# Shaping a minibinder against a Tenacibaculum DUF3887 protein

A tyrosine ends the target's chain, and in the starting model both helices of a 63-residue minibinder meet it. The target is a DUF3887 domain-containing protein from Tenacibaculum. Every structure and outcome here comes from computation, with no affinity measured.

Target sequence: MKVLYSSILVLFISFSVFSQSKEDYKSTLDLVKKAFNEKKSTLLHAKFDSKLQKELEAKAFAKSIDSLHDEKGNISTYELIMEDDKEKNYLVEFENGSMLIVLYLSPNGSISKFHIKDY

Starting binder: GPLSAEELLKARKEEILEIYEEEGPDIFSPPDLDGPPGFSEASPAKRRRWAAARARVRAREAA

A model of the two together, with the target as the first chain:
């Protein structure tokens, strides 16, 4: 009985960790959509880790995001299409087309990879 | 009635995965043209390759 409780606890903890990680990605993609559609890219930029904030300088990033919004319109929805241990690729539907967003989250929930590209 | 955005996205995902299987993983290789940091654009050659692949898949689905 005691051994069974330990095994059940380990399984429960594993499920909880997996569910929390999935929720973090959903929350982040919802933030991407909100920030993009409302032209509030600073909210998204604030989620970048410090290395990515330096690579994607805030002013240039905002200009690029808002320019893309002018071209593609609002994001309507997204779906995970491909992933591996280093990144996730989301198919993102805009009013005027679709693109891929490459995303990876550090364990603390900050964004360590972010890339918008054609396919 | 018309498909929802979610239904359209699922159909597009299935199309993309079929193209990926036929063309191989290099169809998702980094684009030939750099954009601003964090962005990239497909080269004309890559756009033509995608367009041809989409046309083949859609022609089979319409048959």

That tyrosine is target Y119. The binder's first helix crosses a sheet bearing target I81, L91 and E93. Its long loop runs along the strand containing target I116 and sets binder F39 against a target helix, and its second helix returns to Y119. Each candidate makes replacements in the incumbent, the best binder so far.

## The loop and first helix beside acidic residues

Candidate 1 changes E to R at position 41, a loop site that only grazes target D118. It comes out ahead in the prediction and becomes the incumbent. The arginine lies against D118 and forms salt bridges with it and target E71. Reversing the charge between these carboxylates probably outweighs any repulsion from nearby target K72.

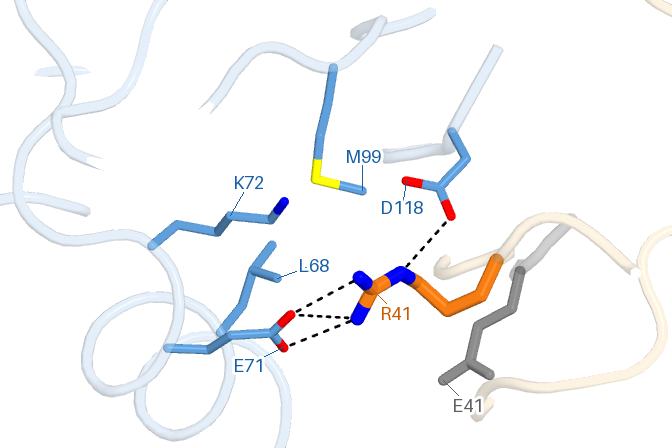
E to R at position 41, with the old side chain gray, the new one orange, and target residues including E71, K72 and D118 blue. Throughout, dashed lines are the polar contacts of just the one model drawn; the text counts only contacts that most of the models share.

Candidate 2 tries R to H at position 12 in the first helix, where arginine forms a salt bridge with target E93 and both touches and hydrogen-bonds to target S98. The replacement is expected to hurt. Histidine hydrogen-bonds to both partners but gives up the salt bridge and the packing. In this background, a new contact between binder P31 and target K117 apparently does not compensate.

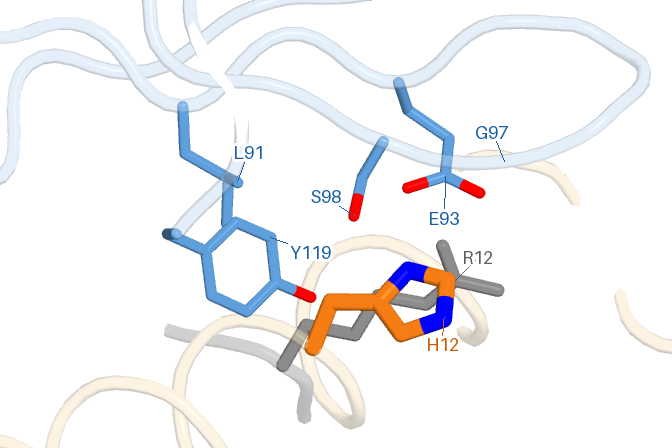
R to H at position 12, near target E93 and S98.

Candidate 3 makes A to E at position 42. This loop alanine rests against target D118 and hydrogen-bonds to it through the backbone. A weaker binder is expected. Glutamate loses that bond and scarcely reaches D118, plausibly because the two acids repel, although binder R54 gains a bond to the backbone of target Y119.

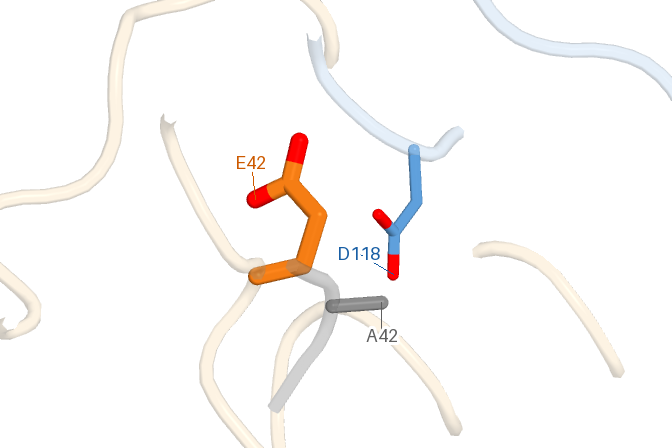
A to E at position 42, beside target D118.

## The strand edge and the sheet face

Candidate 4 combines L to N at position 8, I to M at position 16 and S to G at position 40. Binder L8 brushes target E93, while I16 sits among target I81, L91 and Y119. Binder S40 pairs its backbone with target I116 and D118 and leans on K117.

The combination falls behind in the prediction. The helix contacts persist, and glycine keeps the pairing and adds a bond to target H115, but loses K117. A more flexible loop may be a cost, though no replacement is isolated.

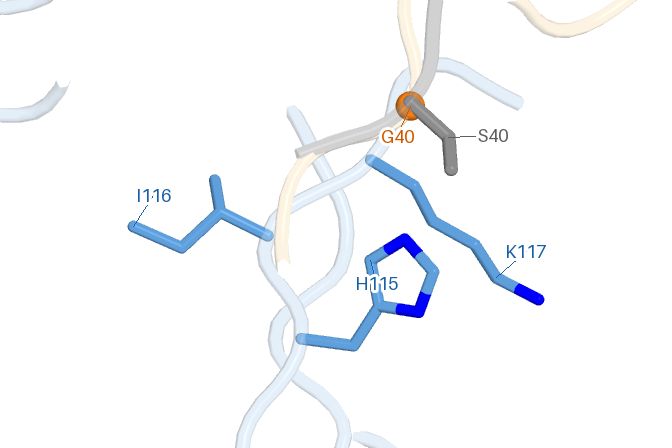
S to G at position 40, along target H115, I116 and K117.

Candidate 5 brings I to F at position 16, G to F at position 38 and K to W at position 46. The isoleucine meets target I81, L91 and Y119, the loop glycine pairs with the backbone of target I116, and the second-helix lysine skims Y119.

This is expected to be a weaker binder. Binder F16 trades target L91 for L100, and W46 finds no lasting partner. Binder F38 reaches the target helix, while its neighbour F39 loses target S64 and I65. Crowding is possible, but the blame cannot be assigned.

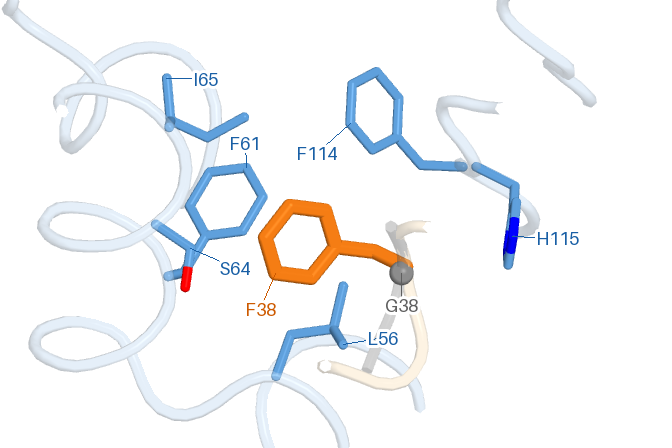
G to F at position 38, with target F61, S64, I65 and F114.

Candidate 6 carries A to S at position 5, K to W at position 13 and P to V at position 36. Binder A5 lightly meets the sheet, and P36 grazes target S64. Binder K13 lies across target E79 and I81, forming a salt bridge with E79 and a hydrogen bond to the L80 backbone.

It comes out far behind in the prediction, and the binder cannot be placed reliably. Losing the lysine's interactions is a reasonable but unproven explanation.

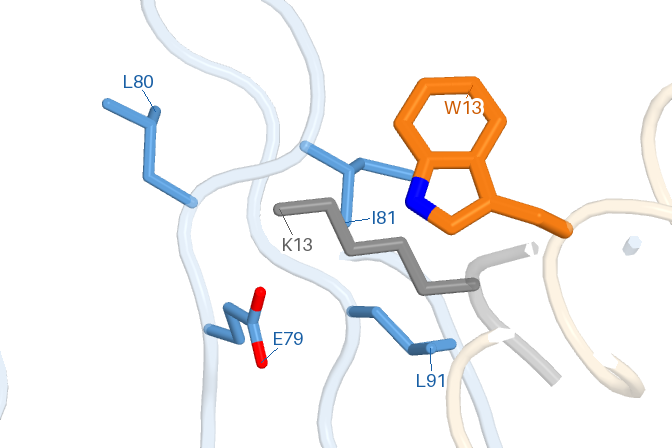
K to W at position 13, with target E79, L80 and I81.

Candidate 7 pairs R to Q at position 12 with F to Y at position 28. The arginine engages target E93 and S98, and the loop phenylalanine nestles against target M82, L100 and Y119. Together they are expected to hurt badly. No trustworthy complex emerges, so the cause could be the missing charge, a hydroxyl in a nonpolar patch, or both.

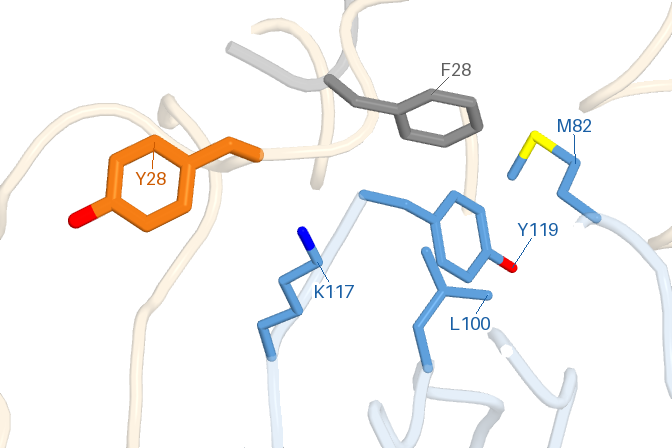
F to Y at position 28, with target M82, L100 and Y119.

## Around the terminal tyrosine

Candidate 8 makes D to E at position 26 and W to R at position 50. The loop aspartate has no regular partner, whereas the second-helix tryptophan lies against target Y119 and hydrogen-bonds to its backbone.

A much weaker binder is expected. Binder E26 stays unengaged, R50 only skims target D118 and Y119, and binder F28 loses target M82. Binder E15 and R54 pick up contacts with Y119. The loosened hold at positions 50 and 28 may explain the result for this particular pair.

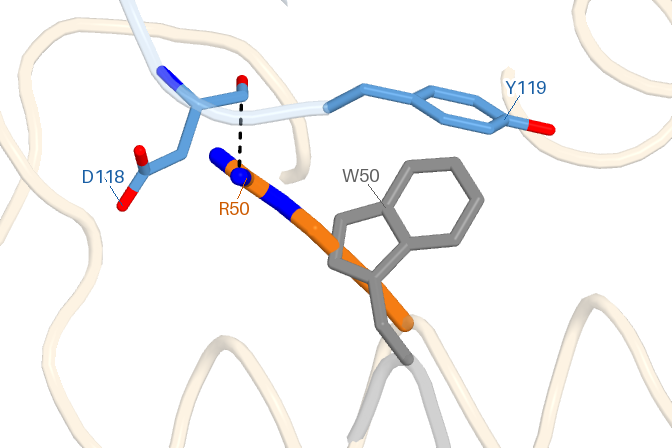
W to R at position 50, beside target D118 and Y119.

Candidate 9 changes only I to L at position 16, amid target I81, L91 and Y119. The prediction puts it behind the incumbent. Leucine touches the same residues, so the contacts do not explain the difference.

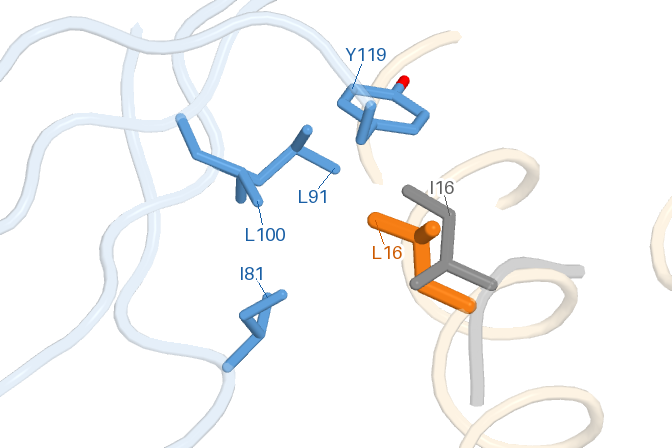
I to L at position 16, among target I81, L91 and Y119.

## The sheet beneath the first helix

Candidate 10 combines L to Q at position 9, K to E at position 46 and R to A at position 47. Binder L9 spans target T77, Y78, E79, L91 and E93. Binder K46 grazes target Y119, and R47 has no stable contact in the incumbent.

The set is expected to hurt. Glutamine retains only target E93, and positions 46 and 47 are unengaged. Binder P37 gains target E55 and binder R54 bonds to Y119, but lost nonpolar coverage of the sheet may matter more.

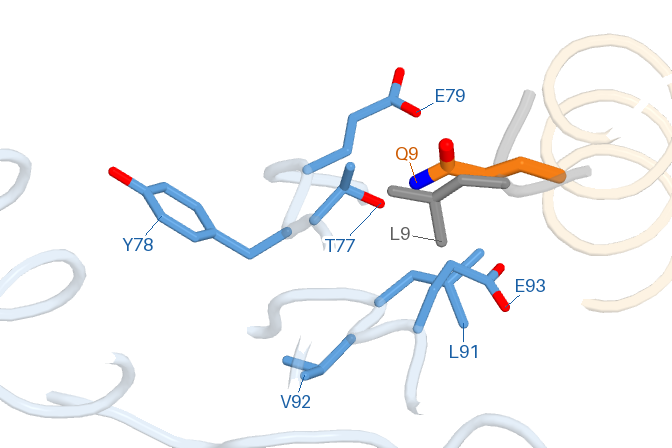
L to Q at position 9, over target T77, L91 and E93.

Candidate 11 takes L to A at position 9 with K to E at position 46, replacing the same sheet-spanning leucine and peripheral lysine. It lands far behind in the prediction. Alanine reaches only target E93, binder E46 is unengaged, and binder G38 loses its backbone bond to target I116. Despite some packing gained by binder R12 and F28, this again suggests that position 9 needs hydrophobic bulk, although the shared change at 46 may contribute.

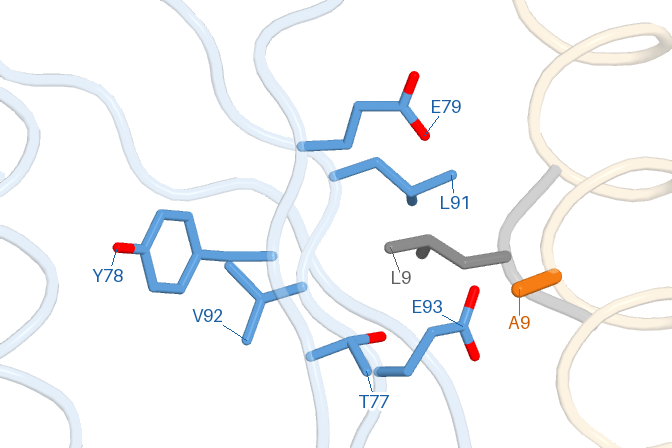
L to A at position 9, over target T77, L91 and E93.

Candidate 12 introduces L to R at position 8, L to V at position 9 and F to N at position 39. Binder L8 brushes target E93, binder L9 covers the sheet, and binder F39 fits against target F61, S64, I65, L68 and I116.

It is expected to bind more weakly. Arginine gains a salt bridge with E93 and valine keeps most of the sheet contacts, but asparagine offers only a hydrogen bond to the S64 backbone. The missing aromatic ring is the likeliest cost, though it is not tested alone.

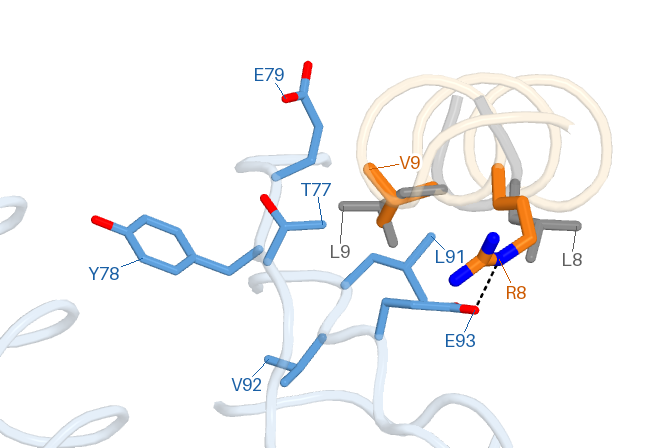
L to V at position 9 and L to R at position 8, near target L91 and E93.

## The rim of the site

Candidate 13 tries R to F at position 47, a second-helix site with no persistent target partner. It comes out behind in the prediction. Phenylalanine finds no partner either, leaving the result unexplained by contacts.

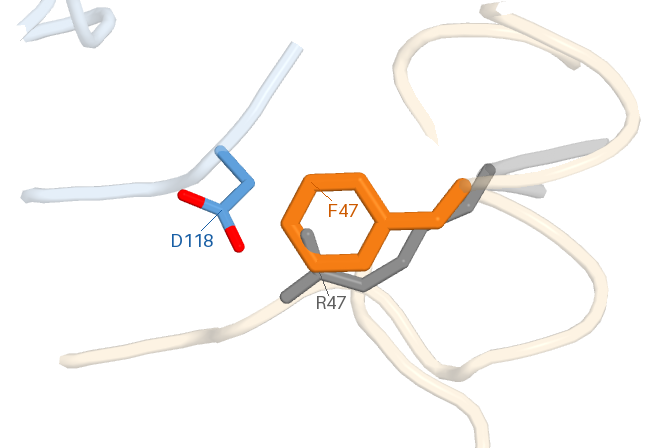
R to F at position 47, with target D118.

Candidate 14 makes P to N at position 37, where the loop passes lightly over target E55 and L56. This is expected to hurt. Asparagine settles against L56, but losing proline's backbone restraint may loosen the loop just before it pairs with the target strand.

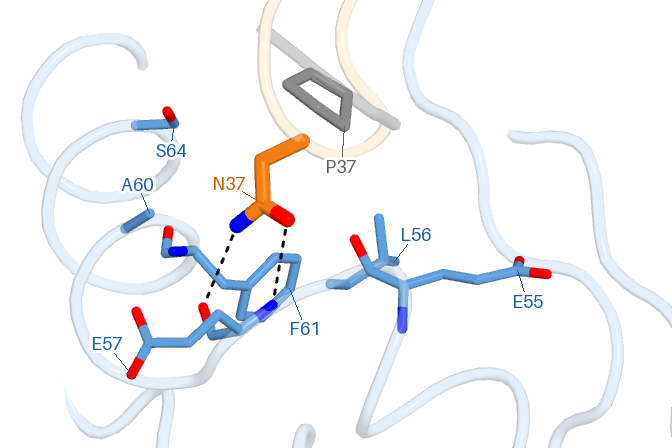
P to N at position 37, near target E55 and L56.

## Both helices and the target's chain end

Candidate 15 joins R to H at position 12, I to L at position 16 and W to R at position 50. The arginine engages target E93 and S98, the isoleucine meets target I81, L91 and Y119, and the tryptophan holds Y119.

It is expected to be a stronger binder, and all three replacements join R41 in the incumbent. Histidine hydrogen-bonds to E93 and touches S98, while leucine keeps I81 and Y119. This time binder R50 reproduces tryptophan's packing and backbone bond. Binder F28 gains target N89 and binder S29 bonds to target K117, as the first helix sheds some sheet contacts.

Each replacement appears earlier in a losing candidate, so their effects seem to depend on one another, perhaps through a subtly different seating of the binder.

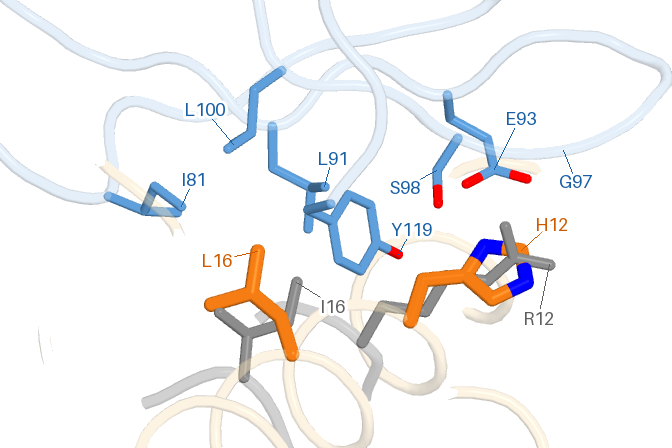
R to H at position 12 and I to L at position 16, with target I81, E93, S98 and Y119.

Candidate 16 joins L to F at position 8, I to L at position 19 and A to H at position 42. The old residues now touch target E93, Y119 and D118 respectively, the alanine also through a backbone bond.

The prediction places it behind. Phenylalanine spreads over target E79, L91, V92 and E93, and histidine keeps D118 while adding Y119. However, the binder shifts: its L19 leaves Y119, its L9 loses target T77 and L91, and its H12 trades target S98 for L91. The larger side chains may gain contacts by displacing better ones.

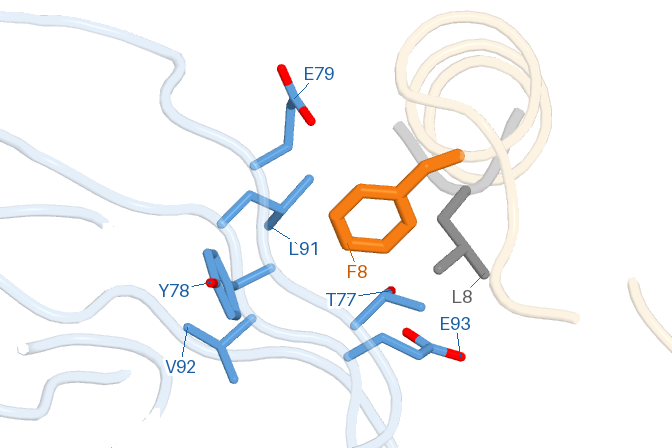
L to F at position 8, with the old binder laid onto the new pose near target E79, L91 and E93.

## Along the loop

Candidate 17 isolates G to F at position 38, where glycine pairs with the backbone of target I116. It comes out about level in the prediction, and the incumbent stays. Phenylalanine keeps the pairing, bonds through its backbone to target H115, and contacts target L56, F61, S64, I65, F114 and I116. Binder F39 meanwhile surrenders F61, S64 and I65 and picks up target M99. One ring seems largely to take over the other's job.

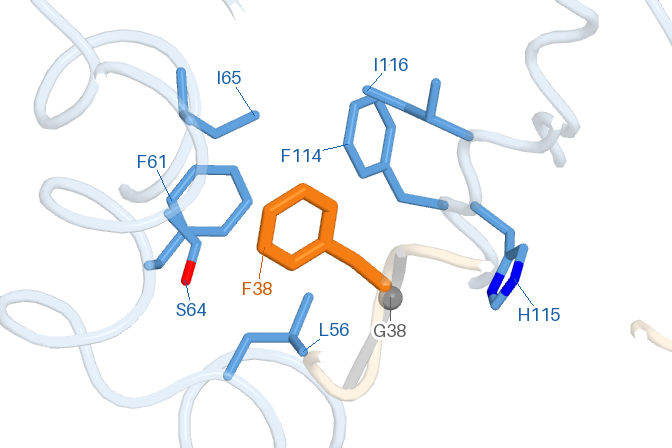
G to F at position 38, with target F61, S64, I65 and I116.

Candidate 18 makes S to K at position 29 and L to P at position 33. The serine's backbone hydrogen-bonds to target K117, and the leucine has no consistent contact.

The pair is expected to help, and both enter the incumbent. Lysine keeps the backbone bond and proline remains unengaged. Elsewhere, binder H12, R41 and R54 gain packing with target G97, M99 and Y119 respectively. Local contacts do not explain the gain; a better-organized loop might, but neither replacement can be credited alone.

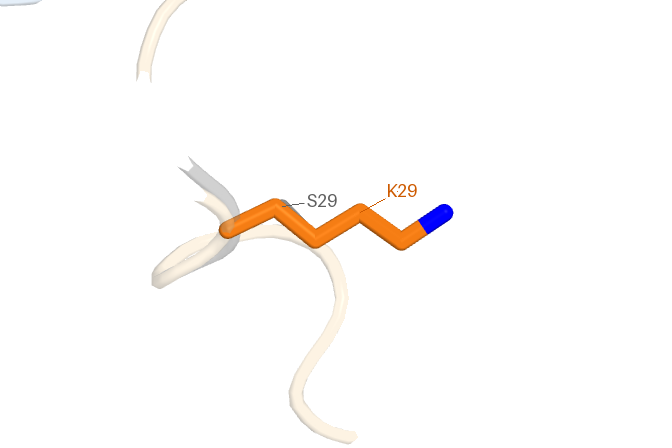
S to K at position 29, with no target residue near enough to draw.

## The helix faces

Candidate 19 combines A to F at position 5, L to A at position 16 and R to E at position 54. The alanine skims target S76, T77 and E93, the leucine meets target I81 and Y119, and the arginine rests on Y119 and bonds to its backbone.

This is expected to be a far weaker binder, and the model gives no dependable placement. Removing nonpolar bulk and bringing an acid near the target's terminal carboxylate could both contribute.

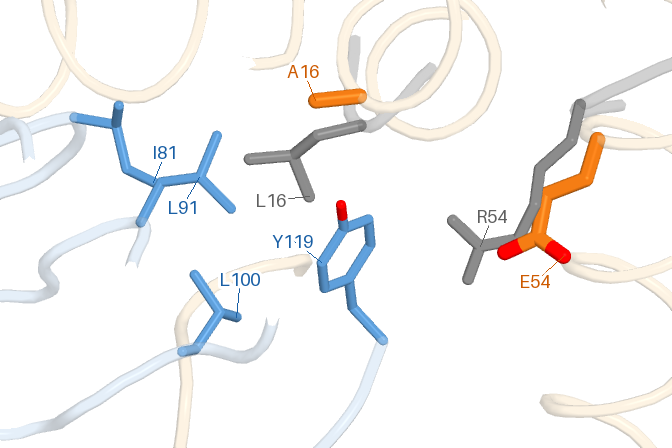
R to E at position 54 and L to A at position 16, laid onto the earlier pose with target I81 and Y119.

## The whole interface

Candidate 18 is the best overall, far ahead of the start in the prediction and with a confidently modelled interface. Its new residues are H12, L16, K29, P33, R41 and R50.

Final binder: GPLSAEELLKAHKEELLEIYEEEGPDIFKPPDPDGPPGFSRASPAKRRRRAAARARVRAREAA

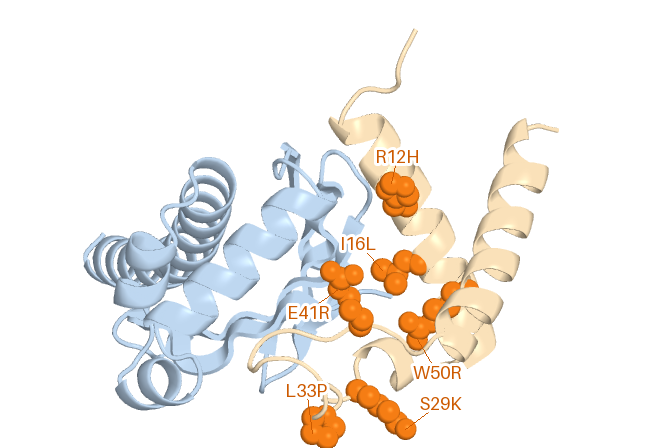
The final complex, with the target pale blue, the binder pale orange and side chains that differ from the start as orange spheres.

On the sheet, the predictions favor nonpolar side chains: leucine at binder position 9 over target T77 and L91, an aliphatic residue at 16 between target I81 and Y119, and phenylalanine at 28 against target M82 and L100. Polar partners border these, with lysine at binder 13 for target E79 and a hydrogen-bond donor at 12 for target E93.

In the loop, they favor backbone pairing from binder positions 38 and 40 to target I116, an aromatic ring at 39 against the target helix, and arginine at 41 near target E71 and D118. At target Y119, they favor side chains at binder 50 and 54 that both pack and donate a hydrogen bond. Binder H12, L16 and R50 are favored as a set, as are K29 and P33.

Several of these preferences rest on grouped replacements. With that caution, the predictions argue against acids at binder positions 41, 42 and 54, small or polar residues at 9 and 39, removing the proline at 37, and added bulk that merely displaces an existing contact.